Target: dynein light chain from Digenea.

Target sequence: MLQESNQKEYLQSDMNGQMRRTVLELCGEAFRLFRVEKDIASYVREGMRTQYPGIWHCIVGEKFGSAVSYESNTFINFYFDRYGILLFKAG

Starting binder sequence: LILLLERVKDPNVKDEDDDWEYDYSLRLVDDDEETGKRYLHVWDVFRHKKTGEKKYKYRKKIIN

Backbone model:
């Protein structure tokens, strides 16, 4: 009676548990408030910068390739519905 | 670390109101090794009956 079909997407991260939860909560709020990918990315980036000082980068889009260098324990990349989300600290 | 985000149909989620129909939920389970707590992250996805626009509602729950 529960679910009939699944689509599974990966979330990749080297963040600790609290940092991952912060990101997911920021994403929850961002997708409630905004529709445009740039606004979502900006909201998440600023939320992270407020809690974890440093230079953060966030990309939100449906299809993109990426190759980035980042500080250890600050990387997260996942698909949320049709959106890819990449967030990391570098700088 | 690799975690799985799943699309599921939750029979307990109702339409939000006359204009927004429940479609599916996005579900993620994340274990915190430091605390032993297991977190369930859920985004309920609604679709506007006339426009097809999506709306997301986030909820979080400890499930261990």
């Amino acid at each position: 009676m529960l679910q009939e079909s699944n689509q599974k997407e990966y979330l990749q991260s080297d963040m600790n548990g609290q940092m991952r939860r912060t990101v997911l909560e920021l994403c929850g709020e961002a997708f409630r408030l905004f529709r445009v990918e740039k606004d979502i990315a900006s909201y998440v980036r600023e939320g992270m910068r407020t809690q974890y000082p440093g230079i953060w980068h966030c990309i939100v889009g449906e299809k993109f390739g990426s190759a980035v260098s980042y500080e250890s324990n600050t990387f997260i990349n996942f698909y949320f519905d049709r959106y890819g989300i990449l967030l990391f600290k570098a700088g | 670390l690799i975690l799985l985000l799943e699309r599921v149909k939750d029979p307990n989620v109702k339409d939000e109101d006359d204009d927004w129909e429940y479609d599916y939920s996005l579900r993620l389970v994340d274990d915190d090794e430091e605390t032993g707590k297991r977190y369930l992250h859920v985004w309920d996805v609604f679709r506007h009956k006339k426009t097809g626009e999506k709306k997301y509602k986030y909820r979080k729950k400890i499930i261990n």

All structures and binding effects described here are predicted by computation, not measured.

## Mutant 1

Q: What do I2K and L28I do to the starting binder?

A: Predicted affinity increases. Lys2 keeps the old isoleucine's contact with target Tyr10, while residue 28 shifts from target Leu24 to Leu11. Binder Glu6 loses its salt bridge to target Lys8, which now meets binder Leu4. Neither substitution can be credited alone, and this mutant becomes the template, the best design so far and the base for further changes.

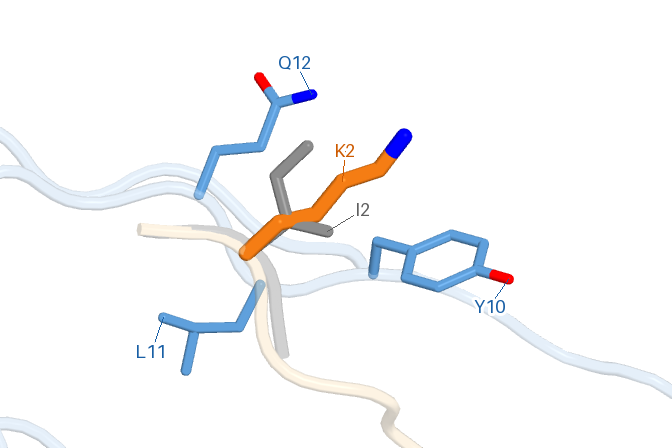
I2K near target Tyr10, Leu11 and Gln12, with the old side chain gray, the new one orange and target residues blue. Throughout, dashed lines are the polar contacts of just the one model drawn; the text follows the consensus of the predictions, so the two can differ.

## Mutant 2

Q: How does the template respond to E33Q and Y56F?

A: Computed binding goes down. Neutral Gln33 gives up a salt bridge to target Arg20. Phe56 still rests against target Phe31, Phe80 and Asp81, but lacks the hydroxyl that hydrogen-bonded to Asp81. Either polar loss could be responsible, and neither substitution is kept.

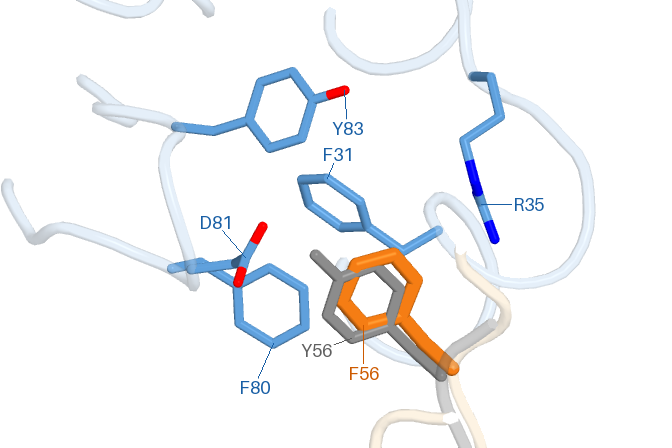
Y56F beside target Phe31, Phe80 and Asp81.

## Mutant 3

Q: What follows from L1M and L4K in the binder's first strand?

A: Predicted affinity is about the same, so the template stays. Like leucine, Met1 pairs with the backbone of target Ser13 and touches target Arg20. Lys4 retains target Tyr10 but loses contact with the similarly charged Lys8.

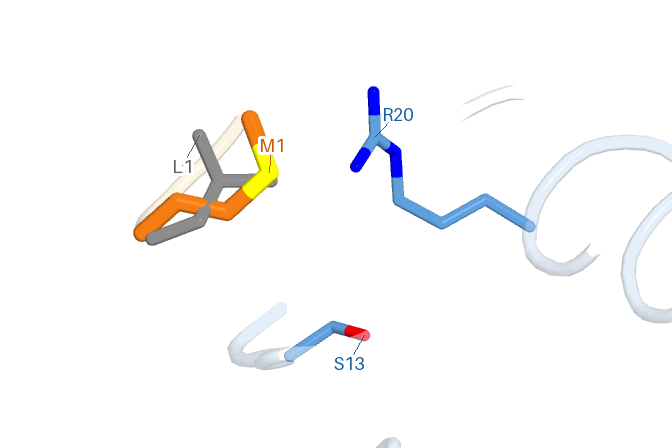
L1M with target Ser13 and Arg20.

## Mutant 4

Q: How do K2M and L5H, on the same strand, fare?

A: They are predicted to weaken binding greatly and are dropped. Met2 still touches target Tyr10, and His5 keeps the backbone hydrogen bond to target Glu9 while adding packing there. These contacts do not explain the decline.

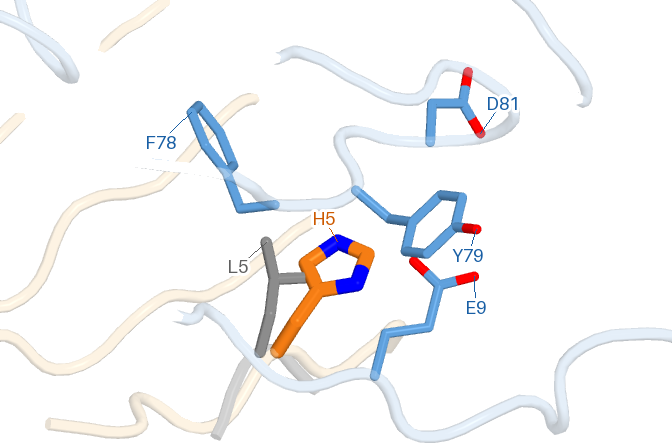
L5H near target Glu9, Phe78 and Tyr79.

## Mutant 5

Q: What about L5W together with D31E?

A: Computed binding holds roughly level, and the template is unchanged. The large Trp5 ring reaches target Glu9, Tyr10 and Leu24 and hydrogen-bonds to the backbone of Tyr79. Binder Glu31 preserves a backbone hydrogen bond to target Arg20. Packing lost at binder Leu4 and Tyr24 may offset the additions.

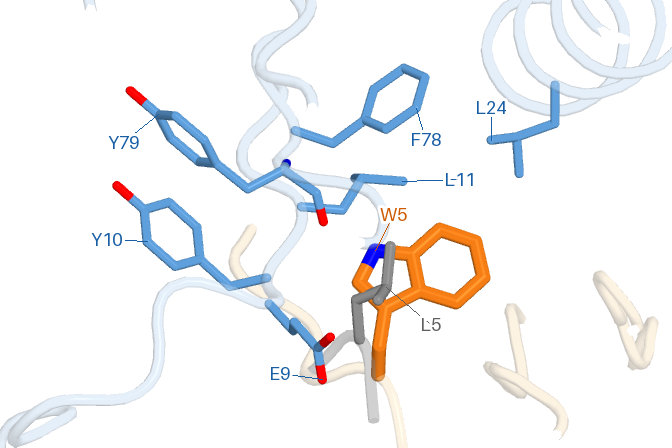
L5W among target Glu9, Tyr10, Leu24 and Tyr79.

## Mutant 6

Q: What happens with Y39R in the third strand and Y58F in the fourth?

A: Predicted affinity decreases sharply, and both are discarded. In the template, Tyr39 lies against target Arg21, and Tyr58 against target Glu25 and Gly28. The mutant cannot be placed reliably on the target. Arg39 might repel target Arg21, though Y58F could also contribute.

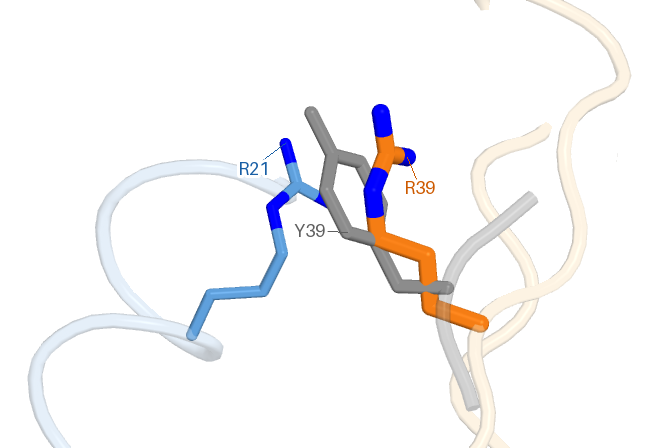
Y39R beside target Arg21.

## Mutant 7

Q: What is the effect of pairing L1M with W43I?

A: The pair is computed to be favorable and enters the template. Met1 reproduces leucine's contacts. In the third strand, Trp43 spanned target Leu24, Gly28 and Phe80, whereas Ile43 touches only Phe80, and binder Tyr58 now reaches Leu24. Since mutant 3 carried L1M with little change, W43I is the likelier cause, perhaps because a compact, branched residue suits the strand and leaves room for neighbors.

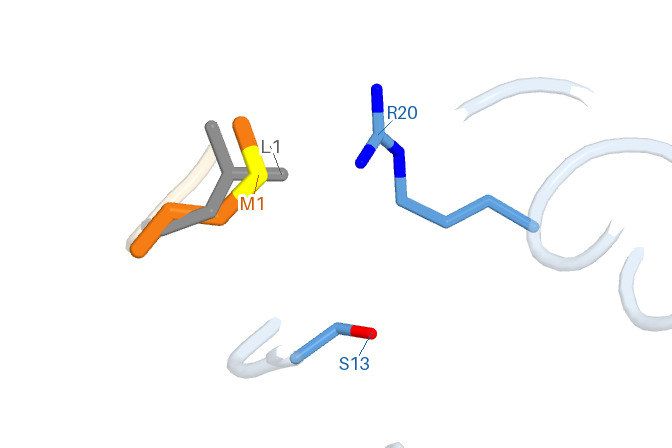
L1M next to target Ser13 and Arg20.

## Mutant 8

Q: How do L5Y and Y24F affect this template?

A: Computed binding goes down, so neither is retained. Tyr5 adds contacts with target Tyr10 and Tyr79, but binder Leu4 loses its packing. In the second strand, Phe24 cannot make tyrosine's hydrogen bond to target Asp81 and only grazes it. As in mutant 2, a hydroxyl facing Asp81 may matter.

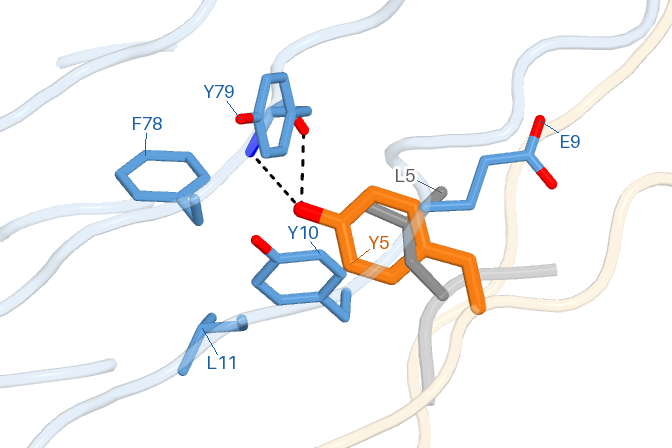
L5Y near target Glu9, Tyr10 and Tyr79.

## Mutant 9

Q: What comes of L3Y with Y39D?

A: The combination is computed to be highly unfavorable and is set aside. Binder Leu3 had both paired with and packed against target Leu11, while binder Tyr39 met target Arg21. No dependable bound arrangement emerges, although aspartate complements arginine's charge. Crowding at position 3 or loss of the ring at 39 might be why.

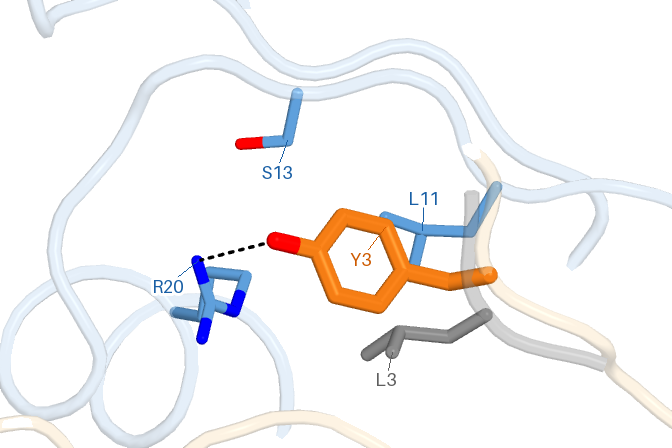
L3Y with target Leu11, Ser13 and Arg20.

## Mutant 10

Q: Do K2H and L4M change predicted binding?

A: Predicted affinity decreases, and the template stands. His2 keeps contact with target Tyr10 and Gln12 and adds a hydrogen bond to Gln12. Met4 holds target Tyr10 but loses Lys8. Mutant 3 tolerated that same loss, so the contacts offer no clear explanation.

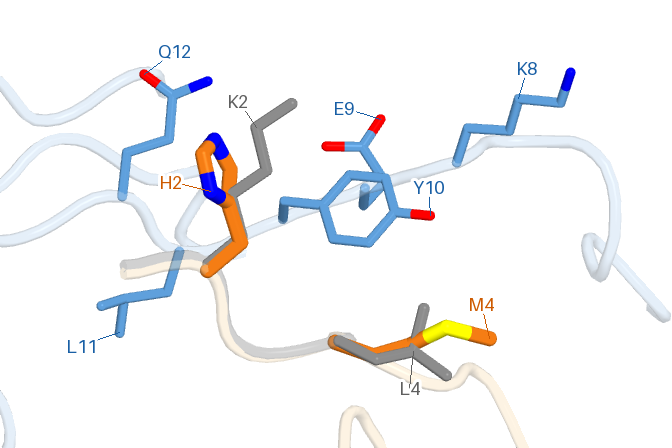
K2H and L4M along target Lys8, Tyr10 and Gln12.

## Mutant 11

Q: Where do R7N and Y24H lead?

A: Computed binding goes down steeply, and both are rejected. Binder Arg7 only brushed target Gln3, Ser5 and Asp81, and Asn7 makes no lasting contact. His24 still hydrogen-bonds to target Asp81, but neither it nor binder Leu26 packs there any longer. The packing around that bond may therefore matter too.

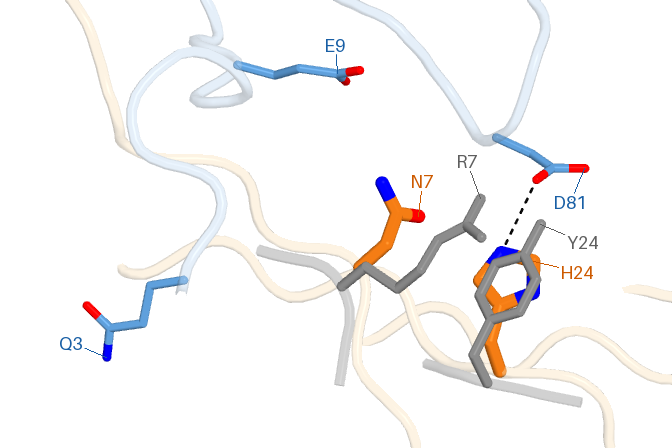
R7N and Y24H near target Gln3, Glu9 and Asp81.

## Mutant 12

Q: What results from L3V and Y39E?

A: They are predicted to weaken binding severely and are not kept. The modelled complex is too uncertain to show what replaces the contacts with target Leu11 and Arg21. Valine shortens the binder's hydrophobic reach, and glutamate lacks tyrosine's flat face, so either could contribute.

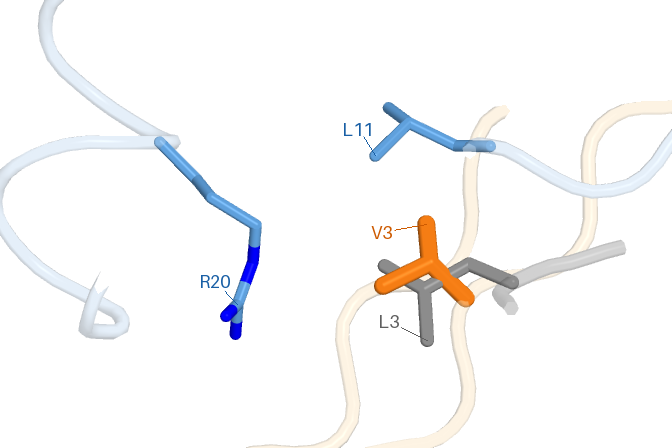
L3V beside target Leu11 and Arg20.

## Mutant 13

Q: How does D30Y combine with Y39D?

A: Predicted affinity decreases greatly, leaving the template as it is. D30Y removes the charge that paired with target Arg20, and Y39D removes the ring against target Arg21. Both losses are plausible causes, but there is no trustworthy complex to inspect.

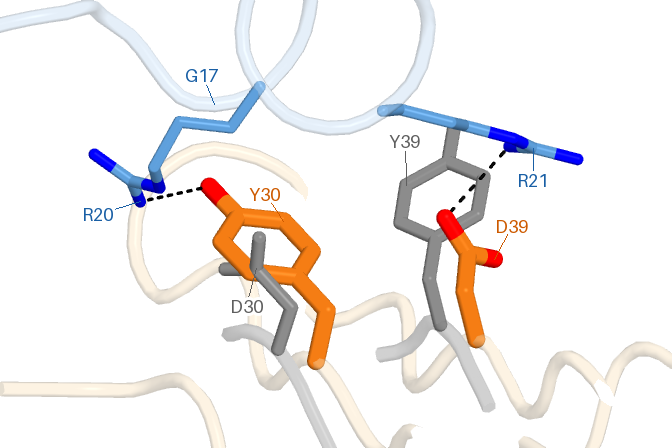
D30Y and Y39D with target Gly17, Arg20 and Arg21.

## Mutant 14

Q: What do R7T and Y39R do together?

A: They are computed to be strongly unfavorable and are dropped. The binder's placement is again unresolved. Its Arg7 had only glancing contacts, whereas Tyr39 rested on target Arg21. Acidic and basic replacements at 39 fare alike, suggesting that the ring matters, although each comes with a second substitution.

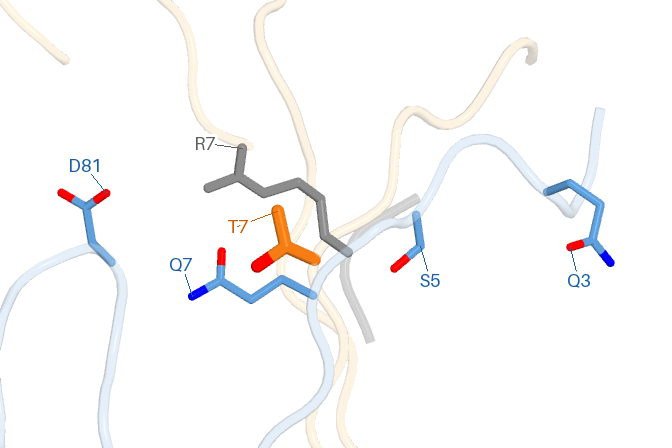
R7T near target Gln3, Ser5, Gln7 and Asp81.

## Mutant 15

Q: How does the template take I28V and E53Q?

A: Computed binding goes down, and neither carries forward. Ile28 touched target Leu24 in this template, but the shorter valine finds no stable partner. Gln53 lies against target Arg35 without glutamate's salt bridge. The cost could be hydrophobic, electrostatic or both.

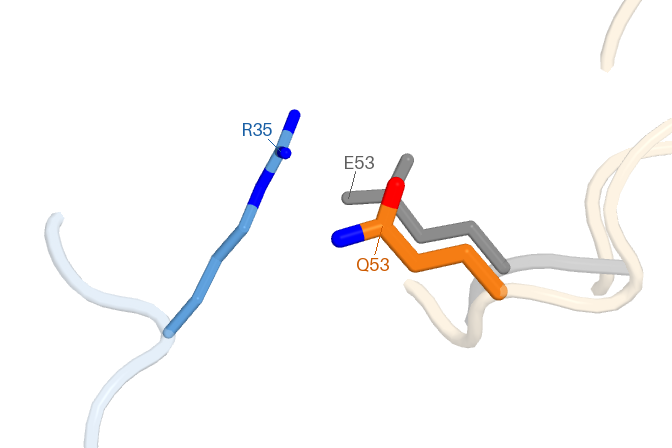
E53Q beside target Arg35.

## Mutant 16

Q: What is the outcome of Y58A and K60R in the fourth strand?

A: Predicted affinity decreases markedly, so the template stays. Ala58 loses the ring's contacts with target Leu24, Glu25 and Gly28, and Arg60 does not maintain lysine's salt bridge to Glu25. The binder's first strand also loses backbone bonds to target Leu11 and Ser13, suggesting that the disturbance spreads across the interface.

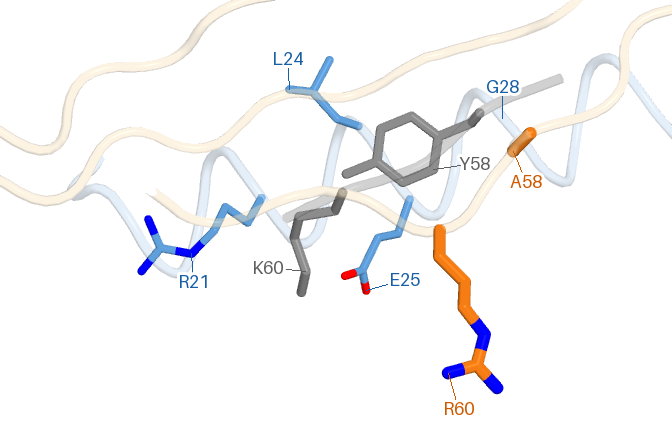
Y58A and K60R facing target Arg21, Leu24, Glu25 and Gly28.

## Mutant 17

Q: What happens with T35D in a loop and K57R in the fourth strand?

A: The pair is predicted to strengthen binding and joins the template. Thr35 had no persistent target contact, but Asp35 forms a salt bridge with target Arg21. Residue 57 makes no steady contact before or after, so the new charge pair is the likelier explanation.

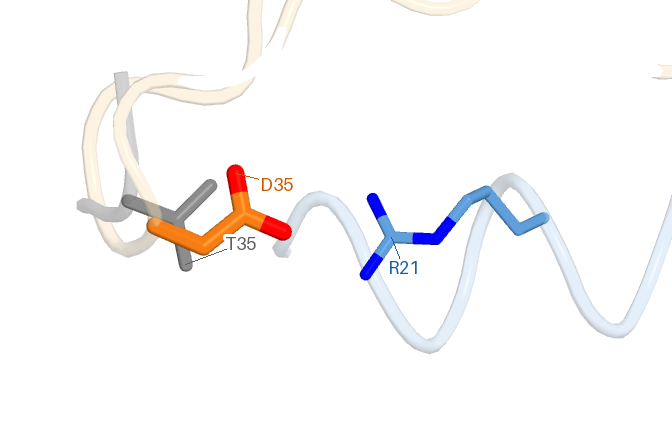
T35D beside target Arg21.

## Mutant 18

Q: How do Y56F and K60N fare?

A: Computed binding goes down a long way, and neither is adopted. Phe56 keeps its packing but forfeits the hydrogen bond to target Asp81, and binder Tyr24 and Leu26 stop packing there. Asn60 escapes the like charge of target Arg21 but loses the salt bridge to Glu25. The losses apparently outweigh that relief.

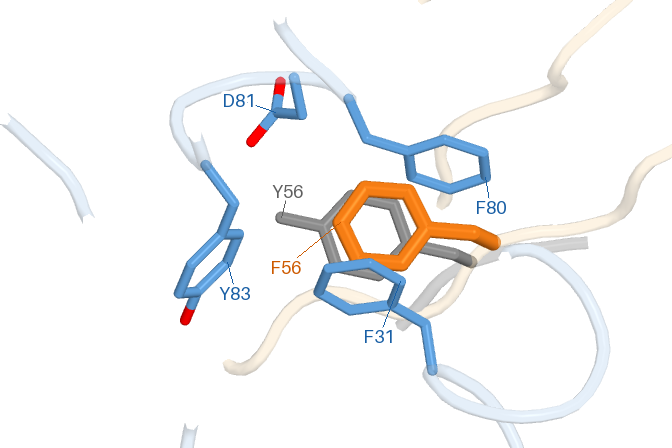
Y56F among target Phe31, Phe80, Asp81 and Tyr83.

## What this target wants

The best design is mutant 17, which carries L1M, I2K, L28I, T35D, W43I and K57R. Its predicted binding is far stronger than the starting binder's, and its interface is modelled with confidence.

Final sequence: MKLLLERVKDPNVKDEDDDWEYDYSLRIVDDDEEDGKRYLHVIDVFRHKKTGEKKYRYRKKIIN

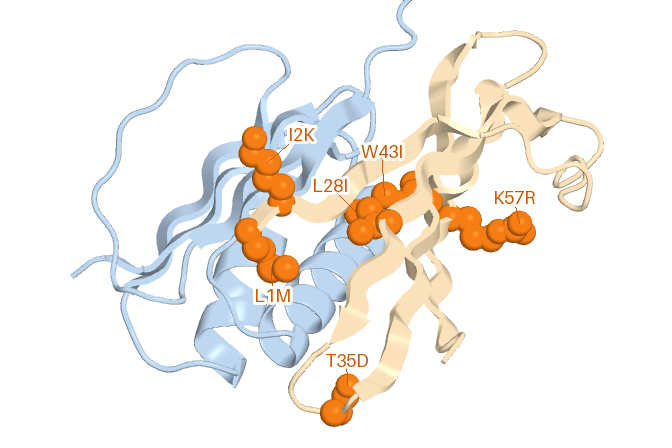
The final complex, with the target pale blue, the binder pale orange and side chains that differ from the start as orange spheres.

The predictions favor a first strand whose residues 1, 3 and 5 pair with the backbone of target Ser13, Leu11 and Glu9. Methionine or leucine suits binder position 1, lysine position 2, and leucine positions 3 to 5. Larger rings at 5 add contacts without an evident gain.

Across the binder's sheet, they favor Tyr39 against target Arg21, Tyr58 against the target helix at Leu24 to Gly28, and isoleucine at 28 and 43, the latter meeting target Phe80. Binder Tyr24 and Tyr56 supply both packing and hydrogen bonds to target Asp81.

Complementary charges complete the modelled interface: binder Asp30 with target Arg20, Asp32 and Asp35 with target Arg21, Glu53 with target Arg35, Lys54 with target Asp81, and Lys60 with target Glu25.

The predictions argue against replacing binder Tyr39, shrinking Tyr58, removing the hydroxyls at 24 and 56, or neutralizing salt bridges. Because the substitutions come in pairs, each single-position preference remains an inference.